# Side-chain changes in a nanobody designed against an M67 family peptidase

The target is an M67 family peptidase from the Terrabacteria group.

Target sequence: MLAGGSDSLVIERIHLNDMVAHADAEYPNECCGLLSGSGLVAKRIHRMTNTEASPVLYVMDPREQIRVFDDIDQQGEDLIAIYHSHTHTEAYPSPTDVRLAYYPDSIYLIVSLSDRAAPVARAFRIVDSVISEVPVEVR

Starting nanobody (both chains are numbered sequentially, without an antibody scheme): QVQLVESGGGLVQPRGSLRLSCAASGFTDNILGMSWYRQAPGKEREMVSTIIFKPVFTNYSDSVKGRFTISRDNAKNTVYLHMNSLKPEDTAVYYCNAYGRDDEPWGQGTQVTVSS

A model of the two together, with the target as the first chain:
Amino acid sequence: MLAGGSDSLVIERIHLNDMVAHADAEYPNECCGLLSGSGLVAKRIHRMTNTEASPVLYVMDPREQIRVFDDIDQQGEDLIAIYHSHTHTEAYPSPTDVRLAYYPDSIYLIVSLSDRAAPVARAFRIVDSVISEVPVEVR
Amino acid sequence: QVQLVESGGGLVQPRGSLRLSCAASGFTDNILGMSWYRQAPGKEREMVSTIIFKPVFTNYSDSVKGRFTISRDNAKNTVYLHMNSLKPEDTAVYYCNAYGRDDEPWGQGTQVTVSS
């Protein structure tokens, strides 16, 4: 626990590796998914279907979202973050990402494959179109 | 089992507004979310908006984003579709659909007609 500092999104190495693998498997299309757990500590990753099959846009299937949200609730967890990949741009919210950030309470985690040999993951809050970065701690 | 009843449809002028209601009755504790769909004559039924109850998440089709708002009144087990800036192409029968653990019932629909 960091004394006097800002809270970090805490993920396990296996979660980061899974998100990168998911992003790589869907390349050149964007992938998307969810992180659930307690507080800012992720416990599970949920790969989701991107219904757009697009390199610049992701849209989660509503029925899949509902089923996964119900599972998260049944396990006594909370939704912590929504993740997606950028296939050609940096790990930073695009104007489209800001416009479609319907969950102001969620962290948005972006995995960039602009350099596929060196994937980058960064996390943000997007509230009223204002982007603020959330530190990511990998354990 | 869950039953859904839509109401609030009608005839409206372009750029006008309507509020549709979808009231749920029965074993409503099993409902996890609700959607509005619409079907215009000669077209397939299409999703308009979805609300997931926990956590609260809303989604909109591109054609209605910025003009329509979905909301829920938990005390009444009712979901609303607030439609603003209506256009003739919004003319359709609007249906609500619930996503439950056991069932995905549909309402019978309510007609919205936007005069040209």
């Amino acid at each position: 626990m960091l004394a006097g500092g800002s809270d970090s999104l805490v993920i396990e190495r296996i979660h980061l590796n899974d998100m990168v693998a998911h992003a790589d498997a869907e390349y050149p299309n964007e992938c998307c998914g969810l992180l659930s757990g307690s507080g800012l500590v992720a416990k599970r990753i949920h790969r989701m279907t991107n219904t757009e099959a697009s390199p610049v846009l992701y849209v989660m299937d509503p029925r899949e979202q509902i089923r996964v949200f119900d599972d998260i609730d049944q396990q006594g967890e909370d939704l912590i973050a929504i993740y997606h990949s950028h296939t050609h741009t940096e790990a930073y919210p695009s104007p489209t990402d800001v416009r479609l950030a319907y969950y102001p309470d969620s962290i948005y985690l972006i995995v960039s494959l602009s350099d596929r040999a060196a994937p980058v993951a960064r996390a943000f809050r997007i509230v009223d179109s204002v982007i603020s970065e959330v530190p990511v701690e990998v354990r | 089992q869950v039953q859904l009843v839509e109401s609030g449809g009608g005839l409206v002028q372009p750029r006008g507004s309507l509020r549709l209601s979808c009231a749920a009755s029965g074993f409503t504790d099993n409902i996890l979310g609700m959607s509005w769909y619409r079907q215009a004559p000669g077209k397939e039924r299409e999703m308009v908006s979805t609300i997931i109850f926990k956590p609260v998440f809303t989604n909109y089709s591109d054609s209605v984003k910025g003009r329509f708002t979905i909301s829920r009144d938990n005390a009444k087990n009712t979901v609303y579709l607030h439609m603003n800036s209506l256009k003739p192409e919004d003319t359709a029968v609007y249906y609500c659909n619930a996503y439950g653990r056991d069932d995905e019932p549909w309402g019978q629909g309510t007609q919205v007609t936007v005069s040209s």

All structures and effects described here are computed, and none rests on a binding measurement.

## Leucine 32 to valine

Changing leucine 32 to valine in the nanobody's CDR1 gives a poorer predicted binder than the starting design, which is the initial baseline. Leu32 rests against target Ile66 and Asp70, whereas the mutant cannot be placed reliably on the target. The shorter valine may lack the reach to cover these helical residues.

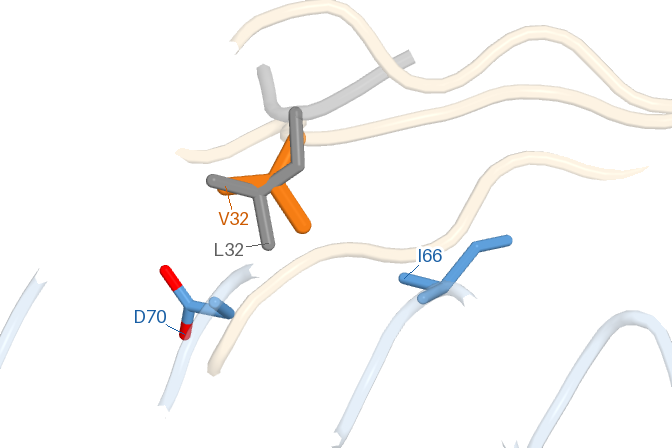
Leucine 32 to valine beside target Ile66 and Asp70, with the old side chain gray, the new one orange and target residues blue. The close-ups each come from a single predicted structure, whose polar contacts are dashed; the text counts only contacts that most of the models share.

## Lysine 54 to glycine

With lysine 54 changed to glycine in CDR2, predicted binding is reduced. Lys54 lies against target Asp73 and forms a salt bridge with it. Glycine offers neither charge nor side chain, which probably explains why the modelled complex becomes uncertain.

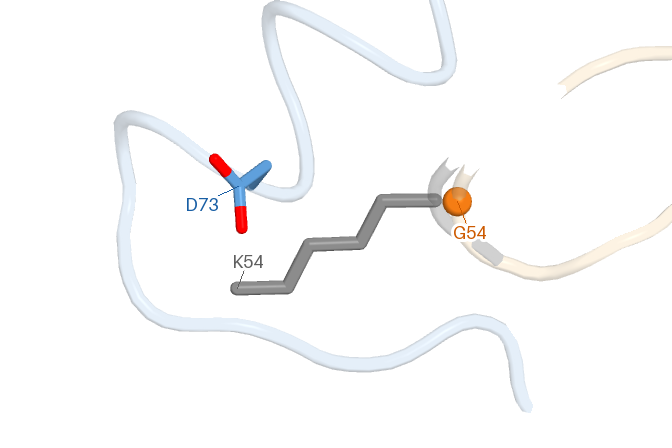
Lysine 54 to glycine, shown with target Asp73.

## Arginine 101 to asparagine

The CDR3 mutant carrying arginine 101 to asparagine scores far below the baseline. Arg101 makes a salt bridge with target Asp70, which a short, neutral amide cannot reproduce. No dependable binding mode emerges, so the loss could reflect length, charge or both.

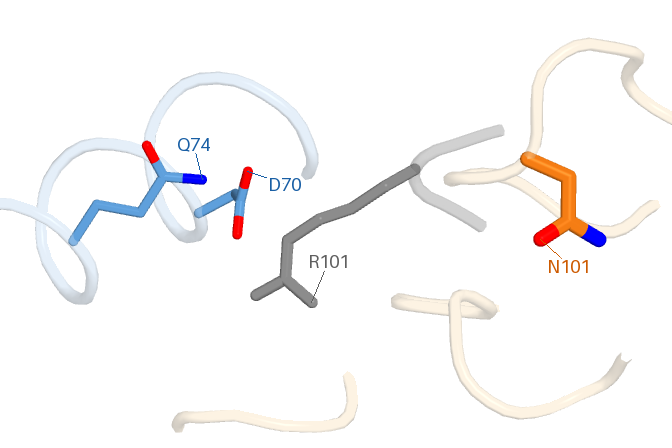
Arginine 101 to asparagine, shown with target Asp70 and Gln74.

## Lysine 54 to phenylalanine

Changing lysine 54 to phenylalanine greatly reduces predicted binding. An aromatic ring cannot replace the salt bridge to target Asp73, and the mutant's position on the target is unresolved. Together with the glycine result, this suggests that the site needs a charge partner and that nonpolar bulk is no substitute.

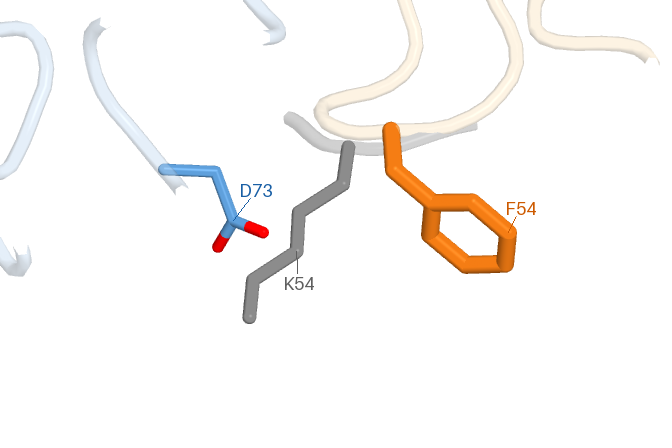
Lysine 54 to phenylalanine, shown with target Asp73.

## Tyrosine 99 to valine

Predicted binding is improved by changing tyrosine 99 to valine in CDR3, and this mutant becomes the baseline. Tyr99 contacts target Arg63 and Ile66; valine keeps both and adds Arg67. Elsewhere, nanobody Met47, Thr50 and Asn59 gain contacts with target Pro62, Ile66 and Tyr102, respectively, while nanobody Leu32 loses Ile66. This spread suggests that the smaller side chain lets the whole nanobody settle more closely against the helix.

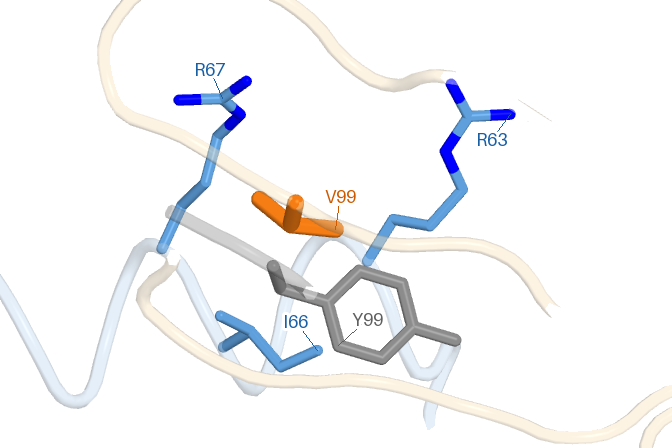
Tyrosine 99 to valine, shown with target Arg63, Ile66 and Arg67.

## Glycine 33 to tryptophan

A much poorer predicted binder results from changing glycine 33 to tryptophan in CDR1. Gly33 only grazes target Ile66, and the mutant has no trustworthy placement. There is probably too little room for an indole ring so close to the helix.

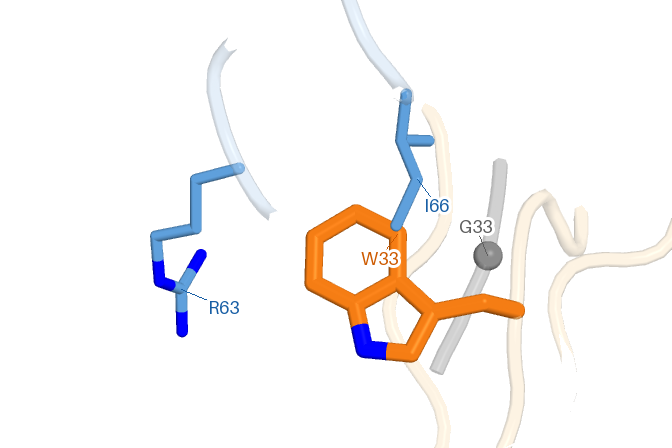
Glycine 33 to tryptophan, shown with target Arg63 and Ile66.

## Serine 35 to threonine

Changing serine 35 to threonine, at the end of CDR1, yields a better predicted binder and is carried forward. Serine makes only marginal contact with target Pro62 and Ile66, whereas threonine sits firmly against Pro62. Its extra methyl group plausibly fills a small gap beside the nonpolar proline ring while the hydroxyl is retained.

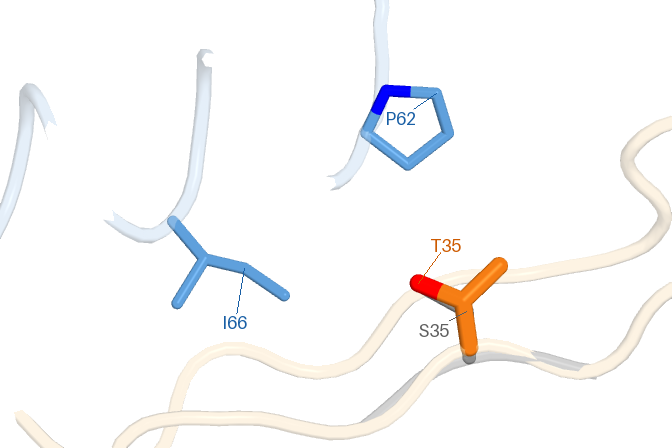
Serine 35 to threonine, shown with target Pro62 and Ile66.

## Valine 99 to tryptophan

When valine 99 is changed to tryptophan, the mutant scores far below the baseline. Val99 fits against target Arg63, Ile66 and Arg67, but with tryptophan no reliable complex is predicted. The large ring probably overfills the space against this helix.

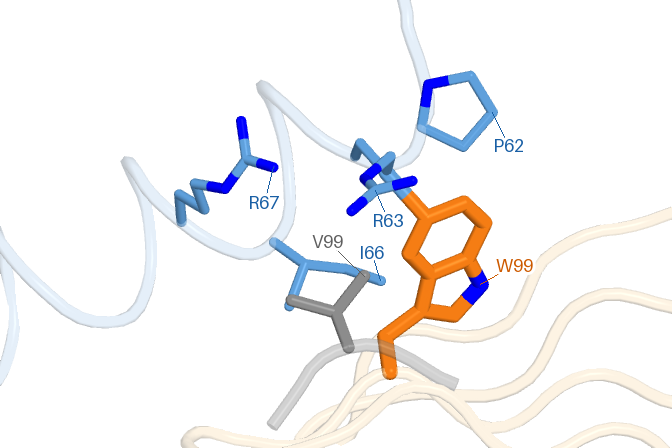
Valine 99 to tryptophan, shown with target Pro62, Arg63, Ile66 and Arg67.

## Isoleucine 51 to phenylalanine

Predicted binding is essentially unchanged by isoleucine 51 to phenylalanine in CDR2, so isoleucine stays. Neither side chain makes a consistent contact with the target, which may be why the added bulk matters little.

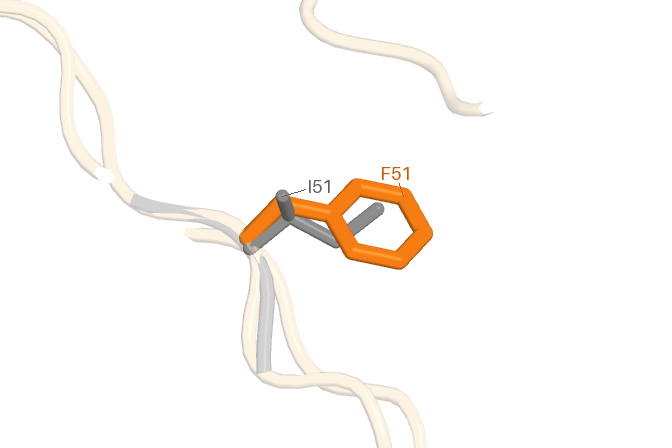
Isoleucine 51 to phenylalanine, with no target residue near enough to draw.

## Leucine 32 to proline

Changing leucine 32 to proline sharply reduces predicted binding. In this baseline Leu32 leans on target Asp70, and the mutant finds no convincing orientation. Proline, like valine, has less reach than leucine, and its constraint on the backbone may also distort CDR1.

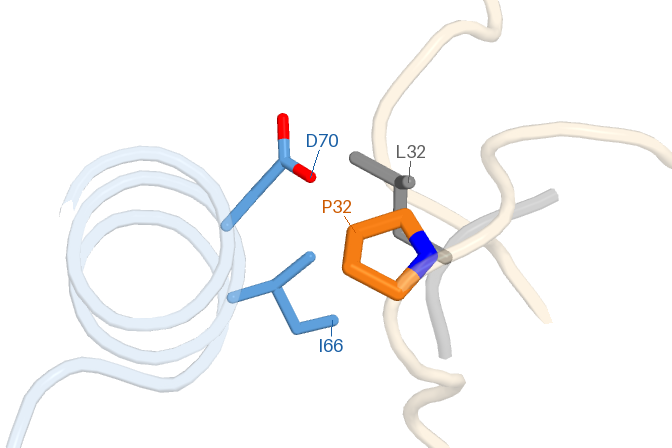
Leucine 32 to proline, shown with target Ile66 and Asp70.

## Phenylalanine 57 to leucine

The CDR2 change phenylalanine 57 to leucine gives a much better predicted binder, which becomes the baseline. Both side chains contact target Phe69 and Tyr103, and nanobody Ile52 loses its contact with target Ile66. These contacts do not explain the gain. One possibility is that the smaller, more flexible leucine fits the two aromatic rings more comfortably.

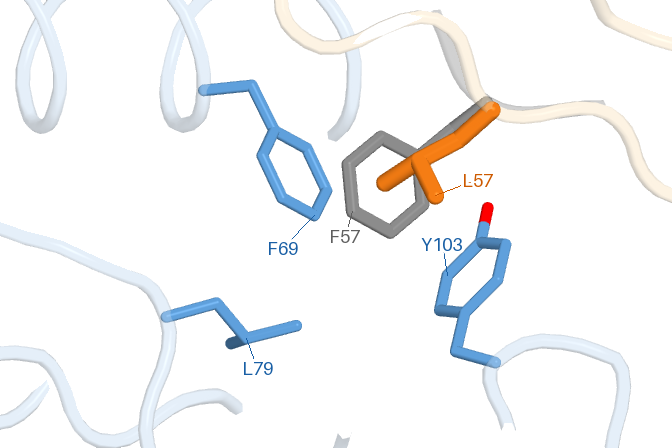
Phenylalanine 57 to leucine, shown with target Phe69, Leu79 and Tyr103.

## Aspartate 29 to serine

With aspartate 29 changed to serine in CDR1, the mutant scores about level with the baseline and is not retained. Neither residue engages the target steadily, so the negative charge here appears to contribute little.

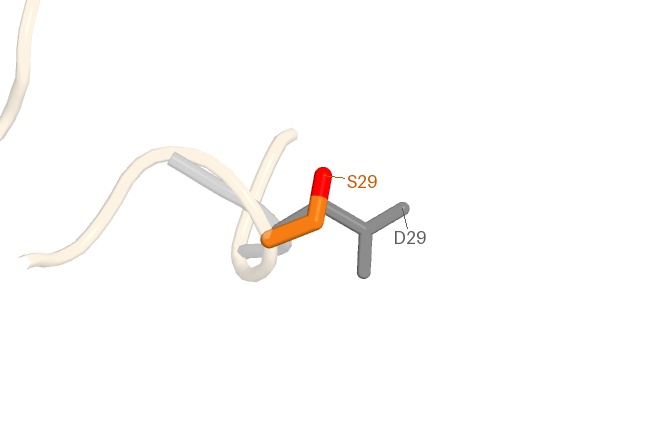
Aspartate 29 to serine, with no target residue close enough to show.

## Valine 99 to phenylalanine

Predicted binding is greatly reduced by changing valine 99 to phenylalanine. Valine's fit against target Arg63, Ile66 and Arg67 gives way to an uncertain complex. Tyrosine, tryptophan and phenylalanine all fare worse than valine here, suggesting that limited space favors a compact side chain, although the starting design does accommodate tyrosine.

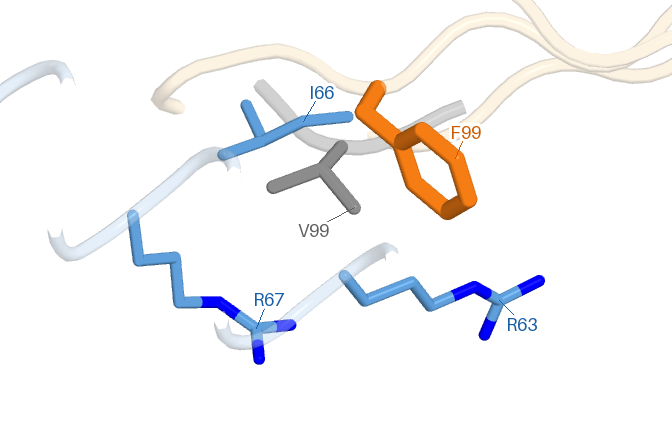
Valine 99 to phenylalanine, shown with target Arg63, Ile66 and Arg67.

## Threonine 50 to isoleucine

The CDR2 mutant with threonine 50 changed to isoleucine scores far below the baseline. Threonine contacts target Ile66; isoleucine keeps that contact and adds Pro62 and Gln65, while nanobody Asn59 gains a contact with target Tyr103. The added contacts leave the decline unexplained. Crowding or loss of the hydroxyl may be responsible, and touching more of the target evidently need not improve the predicted fit.

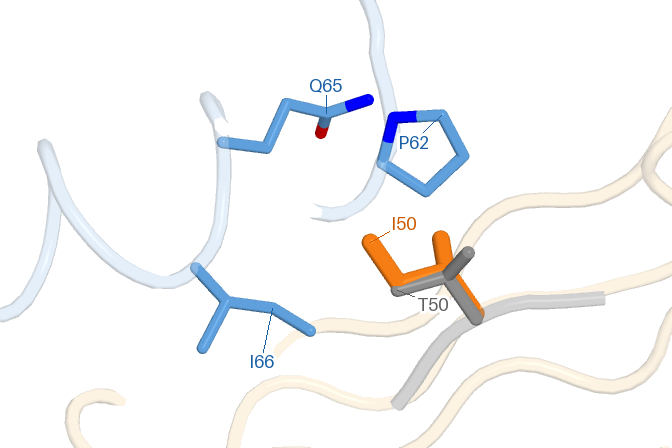
Threonine 50 to isoleucine, shown with target Pro62, Gln65 and Ile66.

## Arginine 101 to tyrosine

Changing arginine 101 to tyrosine leaves predicted binding about the same, and arginine is kept. The salt bridge to target Asp70 is replaced by glancing contacts with Arg67, Asp70 and Gln74. That bridge therefore seems dispensable in this baseline. Tyrosine may be tolerated because it is longer than asparagine, but the two were tested in different baselines, so the comparison is tentative.

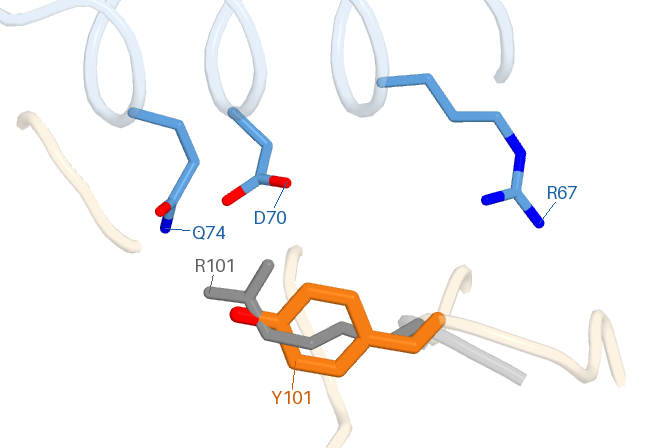
Arginine 101 to tyrosine, shown with target Arg67, Asp70 and Gln74.

## The resulting design

The best design combines tyrosine 99 to valine, serine 35 to threonine and phenylalanine 57 to leucine. It is a far better predicted binder than the starting nanobody, and its interface is modelled with confidence.

Final sequence: QVQLVESGGGLVQPRGSLRLSCAASGFTDNILGMTWYRQAPGKEREMVSTIIFKPVLTNYSDSVKGRFTISRDNAKNTVYLHMNSLKPEDTAVYYCNAVGRDDEPWGQGTQVTVSS

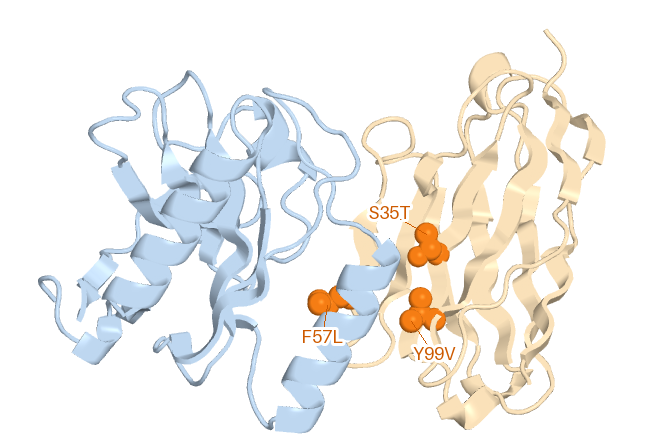
The final complex, with the target pale blue, the nanobody pale orange and side chains that differ from the start as orange spheres.

## What the predictions favor on this target

The interface centers on the target helix running from Pro62 to Gln74. Against its Pro62, Ile66 and Phe69, the predictions favor modestly sized nanobody side chains: threonine at 35 and 50, valine at 99 and leucine at 57, which also meets target Tyr103. Nanobody Met47, Ile52 and Pro55 complete this packing, and nearby position 33 favors glycine over tryptophan.

Toward the helix's acidic residues, reach appears to matter. The predictions favor nanobody Leu32 against target Asp70 and a positive Lys54 against Asp73, while position 101 accepts arginine or tyrosine.

Further modelled contacts come from positions that were not varied. Nanobody Glu104 forms salt bridges with target Arg63 and Arg67, and the Gly100 backbone hydrogen-bonds to Arg67. Nanobody Asn59 hydrogen-bonds to target Gln65 and Tyr103, nanobody Tyr60 and Lys65 meet target Tyr102, and nanobody Asp62 pairs with target Arg99.

The predictions argue against aromatic rings at nanobody position 99, tryptophan at 33, isoleucine at 50, valine or proline at 32, glycine or phenylalanine at 54, and asparagine at 101. The changes tried at 29 and 51, which lack steady target contact, make little difference.